Designing an antibody against a helical face of HPr

The surface covered by this antibody Fv is mostly helical. It belongs to HPr, a phosphocarrier protein from Bacillota, and mixes charged side chains with a hydrophobic patch. All structures and binding effects described here were estimated by computation, and none was measured.

Target sequence: MIERKVVLKNRTGLHARPASELVAFAKELPCRVYLEHNGKKAAADSILQLLALGAKEGSELVLSADGEGDKHSVEKLEAFLAILEG

Starting design: VH: QVQLQQSGPRLVRPSQTLSLTCAISGDSATSDDIYWSWIRQSPSRGLEWLGRTNFKDKGGNDYAVSVKSRITVNPDTSRNQFTLQLNSVTPEDTALYYCAREKRSESLPHYFYFDYWGQGTLVTVSS VL: QSALTQPASVSGSPGQSITISCTGTSSNDLSRLPVNWYQQHPDKAPKVLLYEVSKRPSGVSSRFSGSKSGNTASLTISGLQAEDQADYHCSSTNLAFTQVFGGGTKLTVL

Modelled complex:
Amino acid sequence: MIERKVVLKNRTGLHARPASELVAFAKELPCRVYLEHNGKKAAADSILQLLALGAKEGSELVLSADGEGDKHSVEKLEAFLAILEG
Amino acid sequence: QVQLQQSGPRLVRPSQTLSLTCAISGDSATSDDIYWSWIRQSPSRGLEWLGRTNFKDKGGNDYAVSVKSRITVNPDTSRNQFTLQLNSVTPEDTALYYCAREKRSESLPHYFYFDYWGQGTLVTVSS
Amino acid sequence: QSALTQPASVSGSPGQSITISCTGTSSNDLSRLPVNWYQQHPDKAPKVLLYEVSKRPSGVSSRFSGSKSGNTASLTISGLQAEDQADYHCSSTNLAFTQVFGGGTKLTVL
């Protein structure tokens, strides 16, 4: 189990286009990563769950994963979110 | 100070497996931010990163798409070394092979660079 | 065809400044990605000169400096010296943590 906090920096947050890019990236990760925002939790590879988070520019997200490759997967998703556009 | 010493055969026949070893000495290698990589260099392709491993992070291996189906990089903590295996080689795999230490940035989490390199091993693939 | 574009060669005289460019491609857009620079003398392994665009490791002369503007990174060598004659390689790390390199630039000191 690993957890990491990130702040979402892109203008539109997890709107349809950034969320779909996040899903495509997350499907290539060795471990499934979850994003948590305001008590809601979404799998990073689920477009519907991500859209339901309501995450906007400035939202604090908690990334989590548990299993083989969990640290590497969380680190990759953290890096992706740091430079997400849109 | 870190030193990387490479070893392995210099001639490999087509369809065989290329195997190289990189021995690590000095103040090295157990941090989560330290990775161990193989890079090769040829006149036609220049420098080409092949893959990396981390001694502490199981599942933390990454491989270049061009070799992903044929490559394995294995850490060996007990011997403080790591290996390259590249299966089913062809003459296109002829190159000067380097091992290197790869550091992940503290401030840019998607960022890596190579701060120490091995001496290089020229591997020729021919019959 | 390299993942990053560098000029094949540049030249300069001792004491002058020269700049080597490294331009991203559509697949490796440097505007949002980090850039490293490596120096490689003949028959030797590469050596890191700059990382994170402009940071110098201990032991690297302040004559080496780096910058990035949009999709193009630049290595500048001021006060050019004969021993600066070498190959120079840029690299970047993409979001899949893949390292990619430029084709290299041969610097000749005349």

Numbering runs sequentially along each chain and follows no antibody scheme. At the start, heavy-chain Asp62, heavy-chain Arg104 and light-chain Arg32 formed salt bridges with the target's Lys76, Glu75 and Glu85, respectively. Light-chain Leu95 and Phe97 together covered the target's Ala79, Phe80 and Ile83. Each step was compared with the baseline, the best design up to that point, and only improvements were carried forward.

Step 1. Heavy-chain Pro109→Ala, in CDR-H3, had a neutral influence on predicted binding. Neither side chain held a lasting contact with HPr, and light-chain Phe97 slipped off the target's Ala79 at no evident cost.

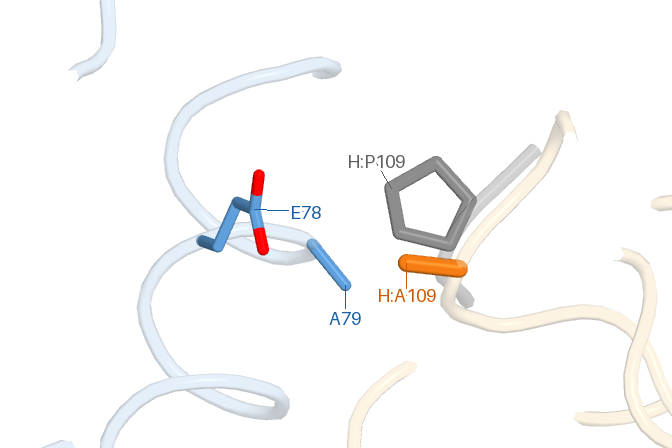
Heavy-chain Pro109→Ala, with the old side chain in gray, the new one in orange, and target Glu78 and Ala79 in blue. The close-ups each come from a single predicted structure, whose polar contacts are dashed; the discussion ignores those that don't recur across predictions.

Step 2. For heavy-chain His110→Gly + light-chain Ala96→Met, predicted binding improved, and the pair entered the baseline. The glycine gave up the histidine's contact with target Ala79. In CDR-L3, the alanine had only grazed target Phe25 and Lys76, whereas the longer, flexible methionine rested against Phe25 and Glu28. That extra reach may have helped, but neither replacement was tested alone.

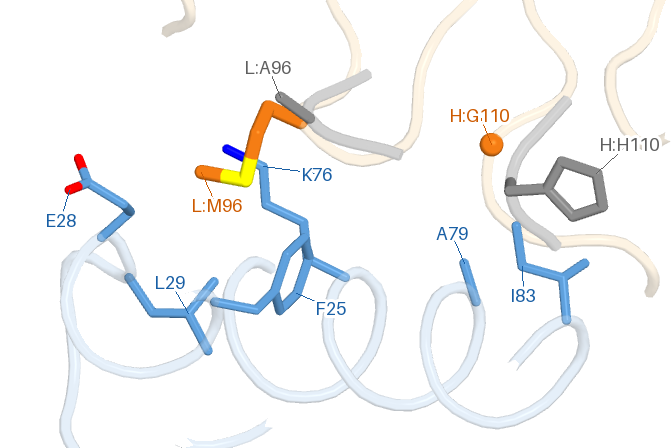
Heavy-chain His110→Gly + light-chain Ala96→Met, with target residues including Phe25, Glu28 and Ala79.

Step 3. Heavy-chain Tyr35→Glu was flagged as making little difference to predicted affinity. The CDR-H1 tyrosine had leaned on target His72, while the glutamate found no stable partner. The ring's contact appeared dispensable in this baseline.

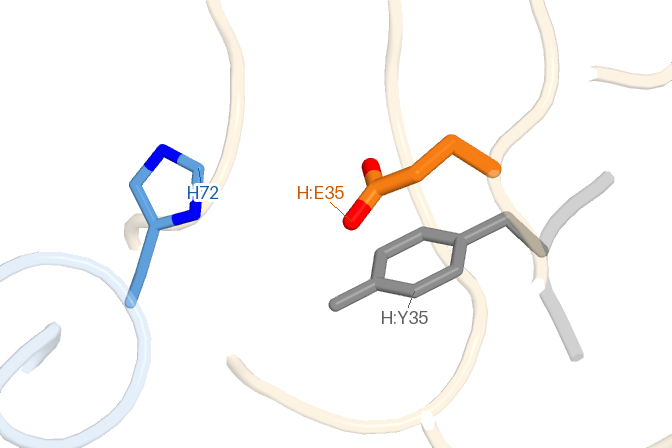
Heavy-chain Tyr35→Glu beside target His72.

Step 4. Once heavy-chain Arg104→Ser + light-chain Phe97→Pro were in place, the binder was predicted to hold HPr more loosely. Serine lost the arginine's salt bridge to target Glu75. The phenylalanine had lain against target His72, Glu75 and Lys76, but proline reached only Lys76. Either loss could have outweighed the contacts that CDR-H3 gained elsewhere.

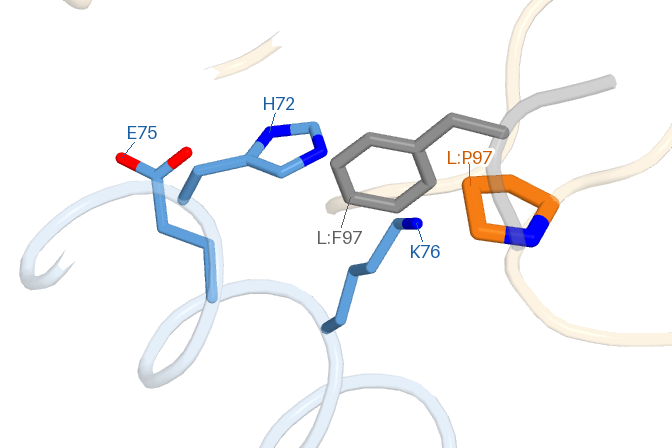
Light-chain Phe97→Pro with target His72, Glu75 and Lys76.

Step 5. The light-chain Leu33→Gly change seemed to do nothing for modelled binding. This CDR-L1 position had no persistent contact with HPr before or after, so there was probably little to lose.

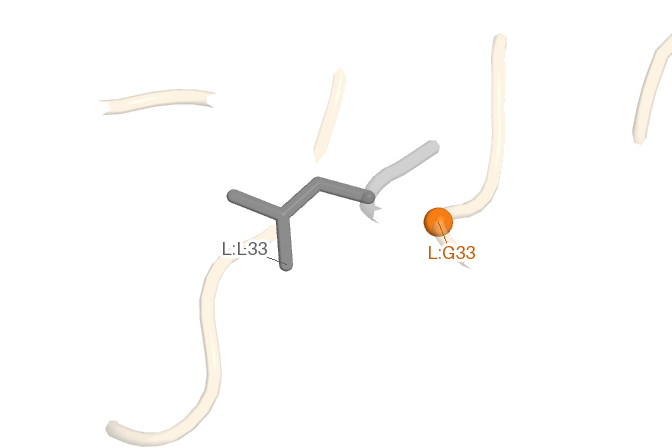
Light-chain Leu33→Gly, with no target residue close enough to draw.

Step 6. The binder with heavy-chain Tyr111→Phe was expected to bind about as avidly as the baseline. Without its hydroxyl, the previously unengaged ring settled against target Ala79. Meanwhile, heavy-chain Lys58 lost its contact with target Glu68 and its backbone hydrogen bond to Gly69, perhaps cancelling the gain.

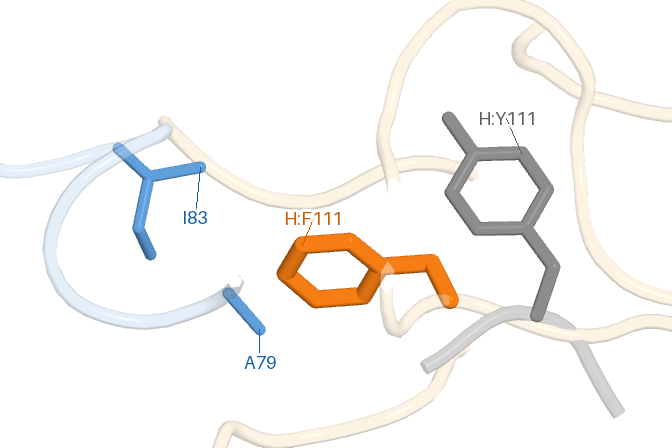
Heavy-chain Tyr111→Phe near target Ala79 and Ile83.

Step 7. Heavy-chain Thr30→Ser, in CDR-H1, was neutral for predicted binding. It removed only a methyl group, and neither residue engaged the target consistently.

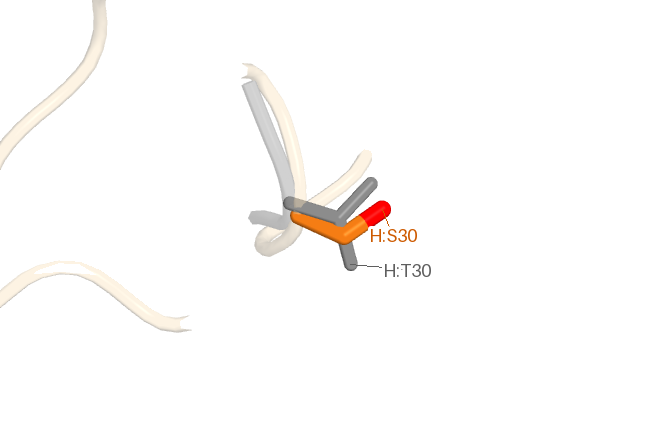
Heavy-chain Thr30→Ser, with no target residue within drawing range.

Step 8. With heavy-chain Phe112→Tyr, computed binding improved, and the replacement was kept. The CDR-H3 phenylalanine had lacked a stable partner, but tyrosine lay against target Glu75 and hydrogen-bonded to it. A hydroxyl is a good donor for a carboxylate, which plausibly explains the gain. Heavy-chain Asp57 and the backbone of heavy-chain Gly60 also picked up contacts with target His72.

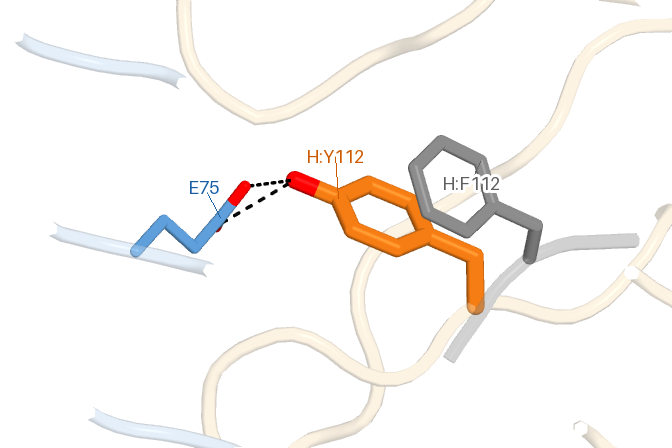
Heavy-chain Phe112→Tyr beside target Glu75.

Step 9. Heavy-chain Lys56→Val registered as about even in predicted affinity. The CDR-H2 lysine had no regular contact, and valine merely brushed target Lys71, while heavy-chain Asp32 stopped resting against that same residue.

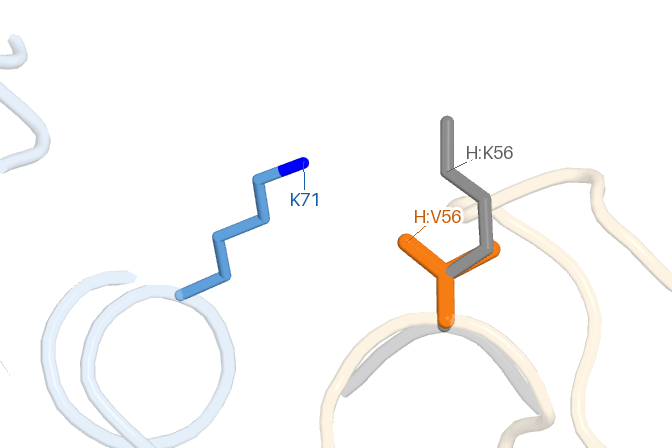
Heavy-chain Lys56→Val near target Lys71.

Step 10. After heavy-chain Arg104→Lys + heavy-chain Tyr112→Phe, the modelled binder gripped more loosely. Lysine preserved the salt bridge to target Glu75, but phenylalanine lost both the hydrogen bond and the close fit there. Because this reversed step 8, the missing hydroxyl is the likelier cause, although the lysine may have contributed.

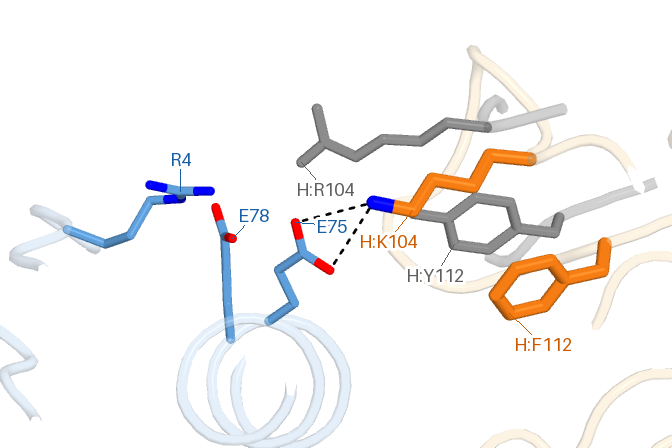
Heavy-chain Arg104→Lys + Tyr112→Phe with target Arg4, Glu75 and Glu78.

Step 11. The heavy-chain Pro109→Lys + light-chain Met96→Arg change seemed to hurt predicted binding. Lysine sat against target Glu78, as proline now did. Arginine only skimmed target Glu28 and Lys76, where methionine had brushed Lys76. Neither new charge formed a salt bridge. Elsewhere, heavy-chain Arg104 lost its bridge to target Glu75 and light-chain Phe97 left target Phe25 and Phe80, so the damage may have been indirect.

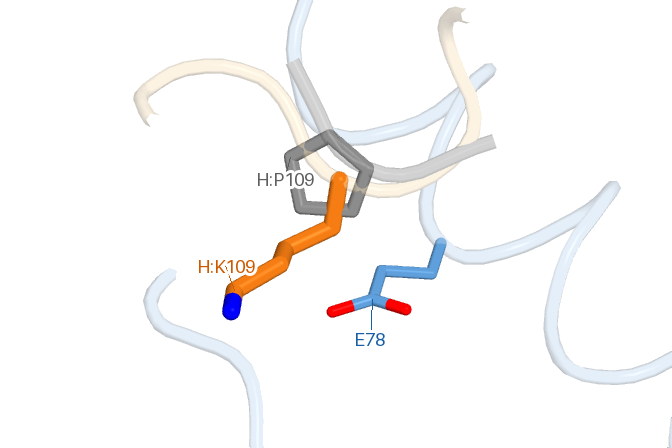
Heavy-chain Pro109→Lys beside target Glu78.

Step 12. With heavy-chain Tyr35→Glu tried on the newer baseline, the binder was expected to bind less avidly. By now the tyrosine both touched target His72 and hydrogen-bonded to it. Glutamate lost those interactions and put a negative charge near target Glu75. Neither that hydrogen bond nor the repulsion had featured in step 3, which may explain the difference.

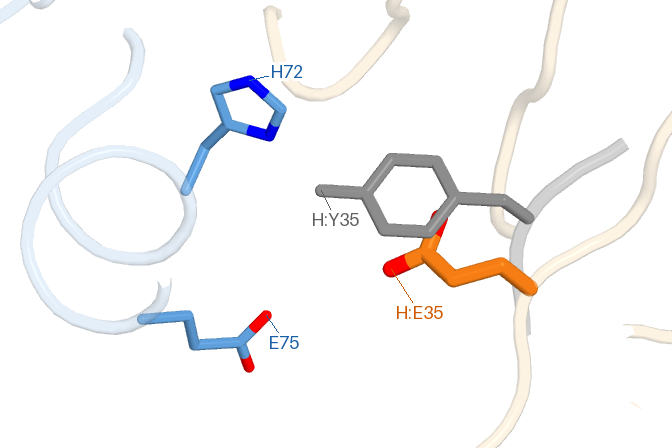
Heavy-chain Tyr35→Glu with target His72 and Glu75.

Step 13. Light-chain Leu95→Arg, in CDR-L3, favored binding in the prediction and joined the baseline. Leucine had by then only grazed target Phe25 and Ile83, and arginine just brushed Phe25. The benefit may have come through neighboring light-chain Met96, which settled back against target Phe25 and Glu28 and gained a hydrogen bond from its backbone to Lys76.

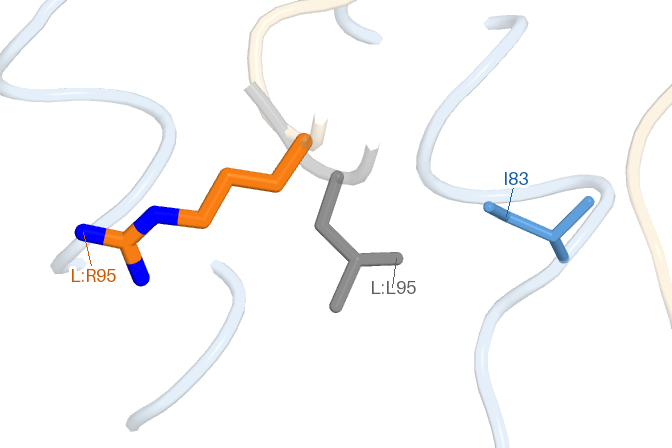
Light-chain Leu95→Arg near target Ile83.

Step 14. For heavy-chain Lys58→Arg + heavy-chain Gly60→Ala, predicted binding worsened. The original CDR-H2 residues had used their backbones to hydrogen-bond to target Gly69 and His72, respectively. Both bonds disappeared, leaving arginine in glancing contact with target Glu68 and alanine against His72. The loop's shape may matter here, though the two effects could not be separated.

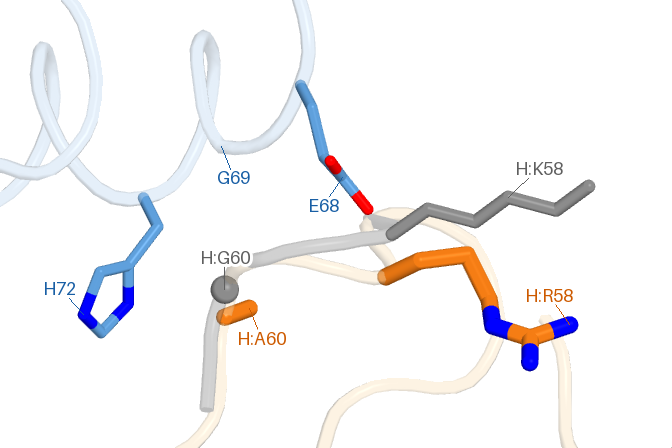
Heavy-chain Lys58→Arg + Gly60→Ala with target Glu68, Gly69 and His72.

Step 15. Heavy-chain Asn54→His was flagged for a large loss of predicted affinity. Neither residue held on to HPr directly, but nearby heavy-chain Lys58 and Gly60 lost their backbone hydrogen bonds to target Gly69 and His72. The bulkier ring may have distorted CDR-H2, and new contacts from other loops did not compensate.

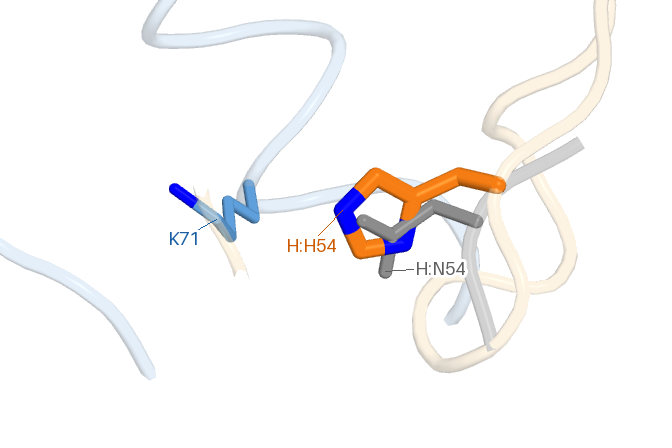
Heavy-chain Asn54→His near target Lys71.

Step 16. Once light-chain Leu33→Gly was applied to this baseline, the binder was predicted to bind as before. The leucine now brushed target Ile83 and glycine did not, but such a faint contact apparently counted for little.

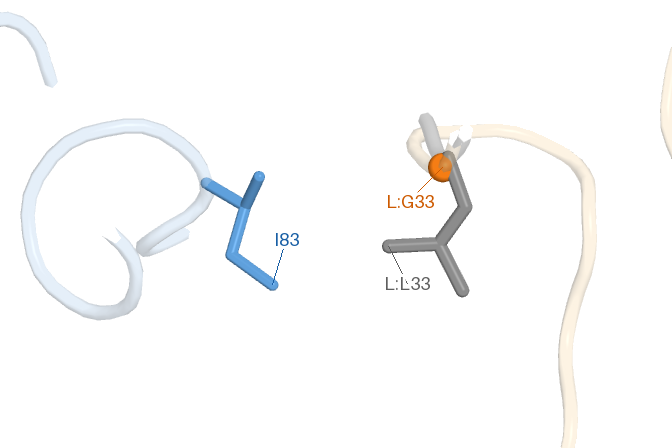
Light-chain Leu33→Gly near target Ile83.

Step 17. The light-chain Asp29→Ser change seemed to help computed binding and was carried forward. It removed a negative charge from CDR-L1, but neither residue had a lasting contact with HPr, so the contacts do not explain the gain.

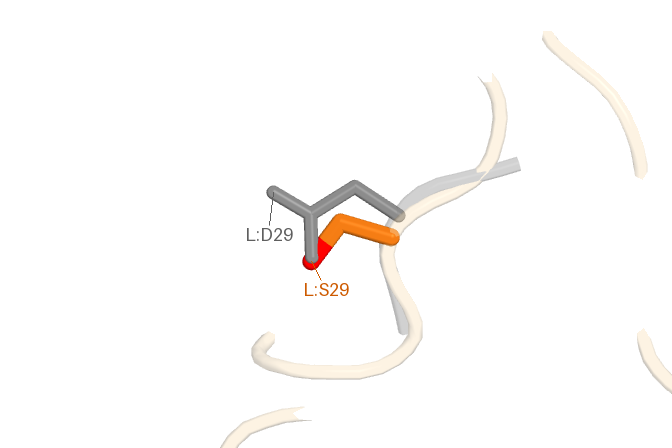
Light-chain Asp29→Ser, with no target residue near enough to show.

Step 18. The binder with heavy-chain Tyr35→Glu was expected to bind far less avidly than the updated baseline. Tyrosine now only skimmed target His72 and Glu75, but glutamate again brought like charge close to Glu75. Heavy-chain Tyr112 stopped resting against that residue, and light-chain Arg32 lost its salt bridge to target Glu85. Repulsion and wider rearrangement probably mattered more than the ring's own contacts.

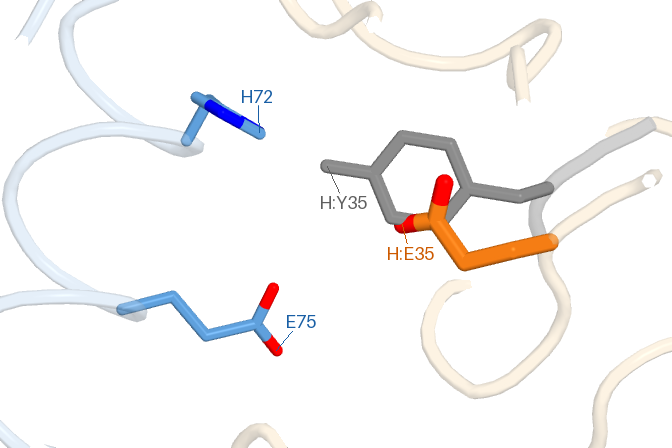
Heavy-chain Tyr35→Glu alongside target His72 and Glu75.

The best design was the baseline from step 17, carrying heavy-chain His110→Gly + Phe112→Tyr and light-chain Asp29→Ser + Leu95→Arg + Ala96→Met. Its predicted binding was far better than the starting design's, with moderate confidence in the modelled interface.

Final design: VH: QVQLQQSGPRLVRPSQTLSLTCAISGDSATSDDIYWSWIRQSPSRGLEWLGRTNFKDKGGNDYAVSVKSRITVNPDTSRNQFTLQLNSVTPEDTALYYCAREKRSESLPGYYYFDYWGQGTLVTVSS VL: QSALTQPASVSGSPGQSITISCTGTSSNSLSRLPVNWYQQHPDKAPKVLLYEVSKRPSGVSSRFSGSKSGNTASLTISGLQAEDQADYHCSSTNRMFTQVFGGGTKLTVL

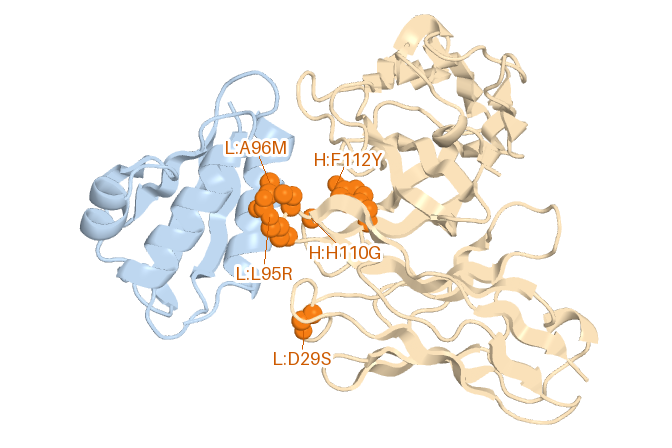
The final complex, with HPr in pale blue, the binder in pale orange, and side chains that differ from the start as orange spheres.

On the polar side of this surface, the predictions favored complementary charges and hydrogen bonds. Target Glu75 was best served by a positive side chain at heavy-chain 104 together with tyrosine at heavy-chain 112. Heavy-chain Asp57 and Asp62 held target His72, while heavy-chain Asp32, Lys58 and Asp62 paired with target Lys71, Glu68 and Lys76, respectively.

On the hydrophobic side, the favored design used large nonpolar side chains: light-chain Met96 against target Phe25, and light-chain Phe97 across target Phe25, Ala79, Phe80 and Ile83. Light-chain Arg32 and Arg95 flanked them with salt bridges to target Glu85 and Glu28.

The predictions argued against glutamate at heavy-chain 35 once heavy-chain Tyr112 was present, and against combinations that stripped target Glu75 of a partner. They also favored leaving heavy-chain Asn54, Lys58 and Gly60 alone, probably because CDR-H2 met HPr partly through its backbone and needed to keep its shape.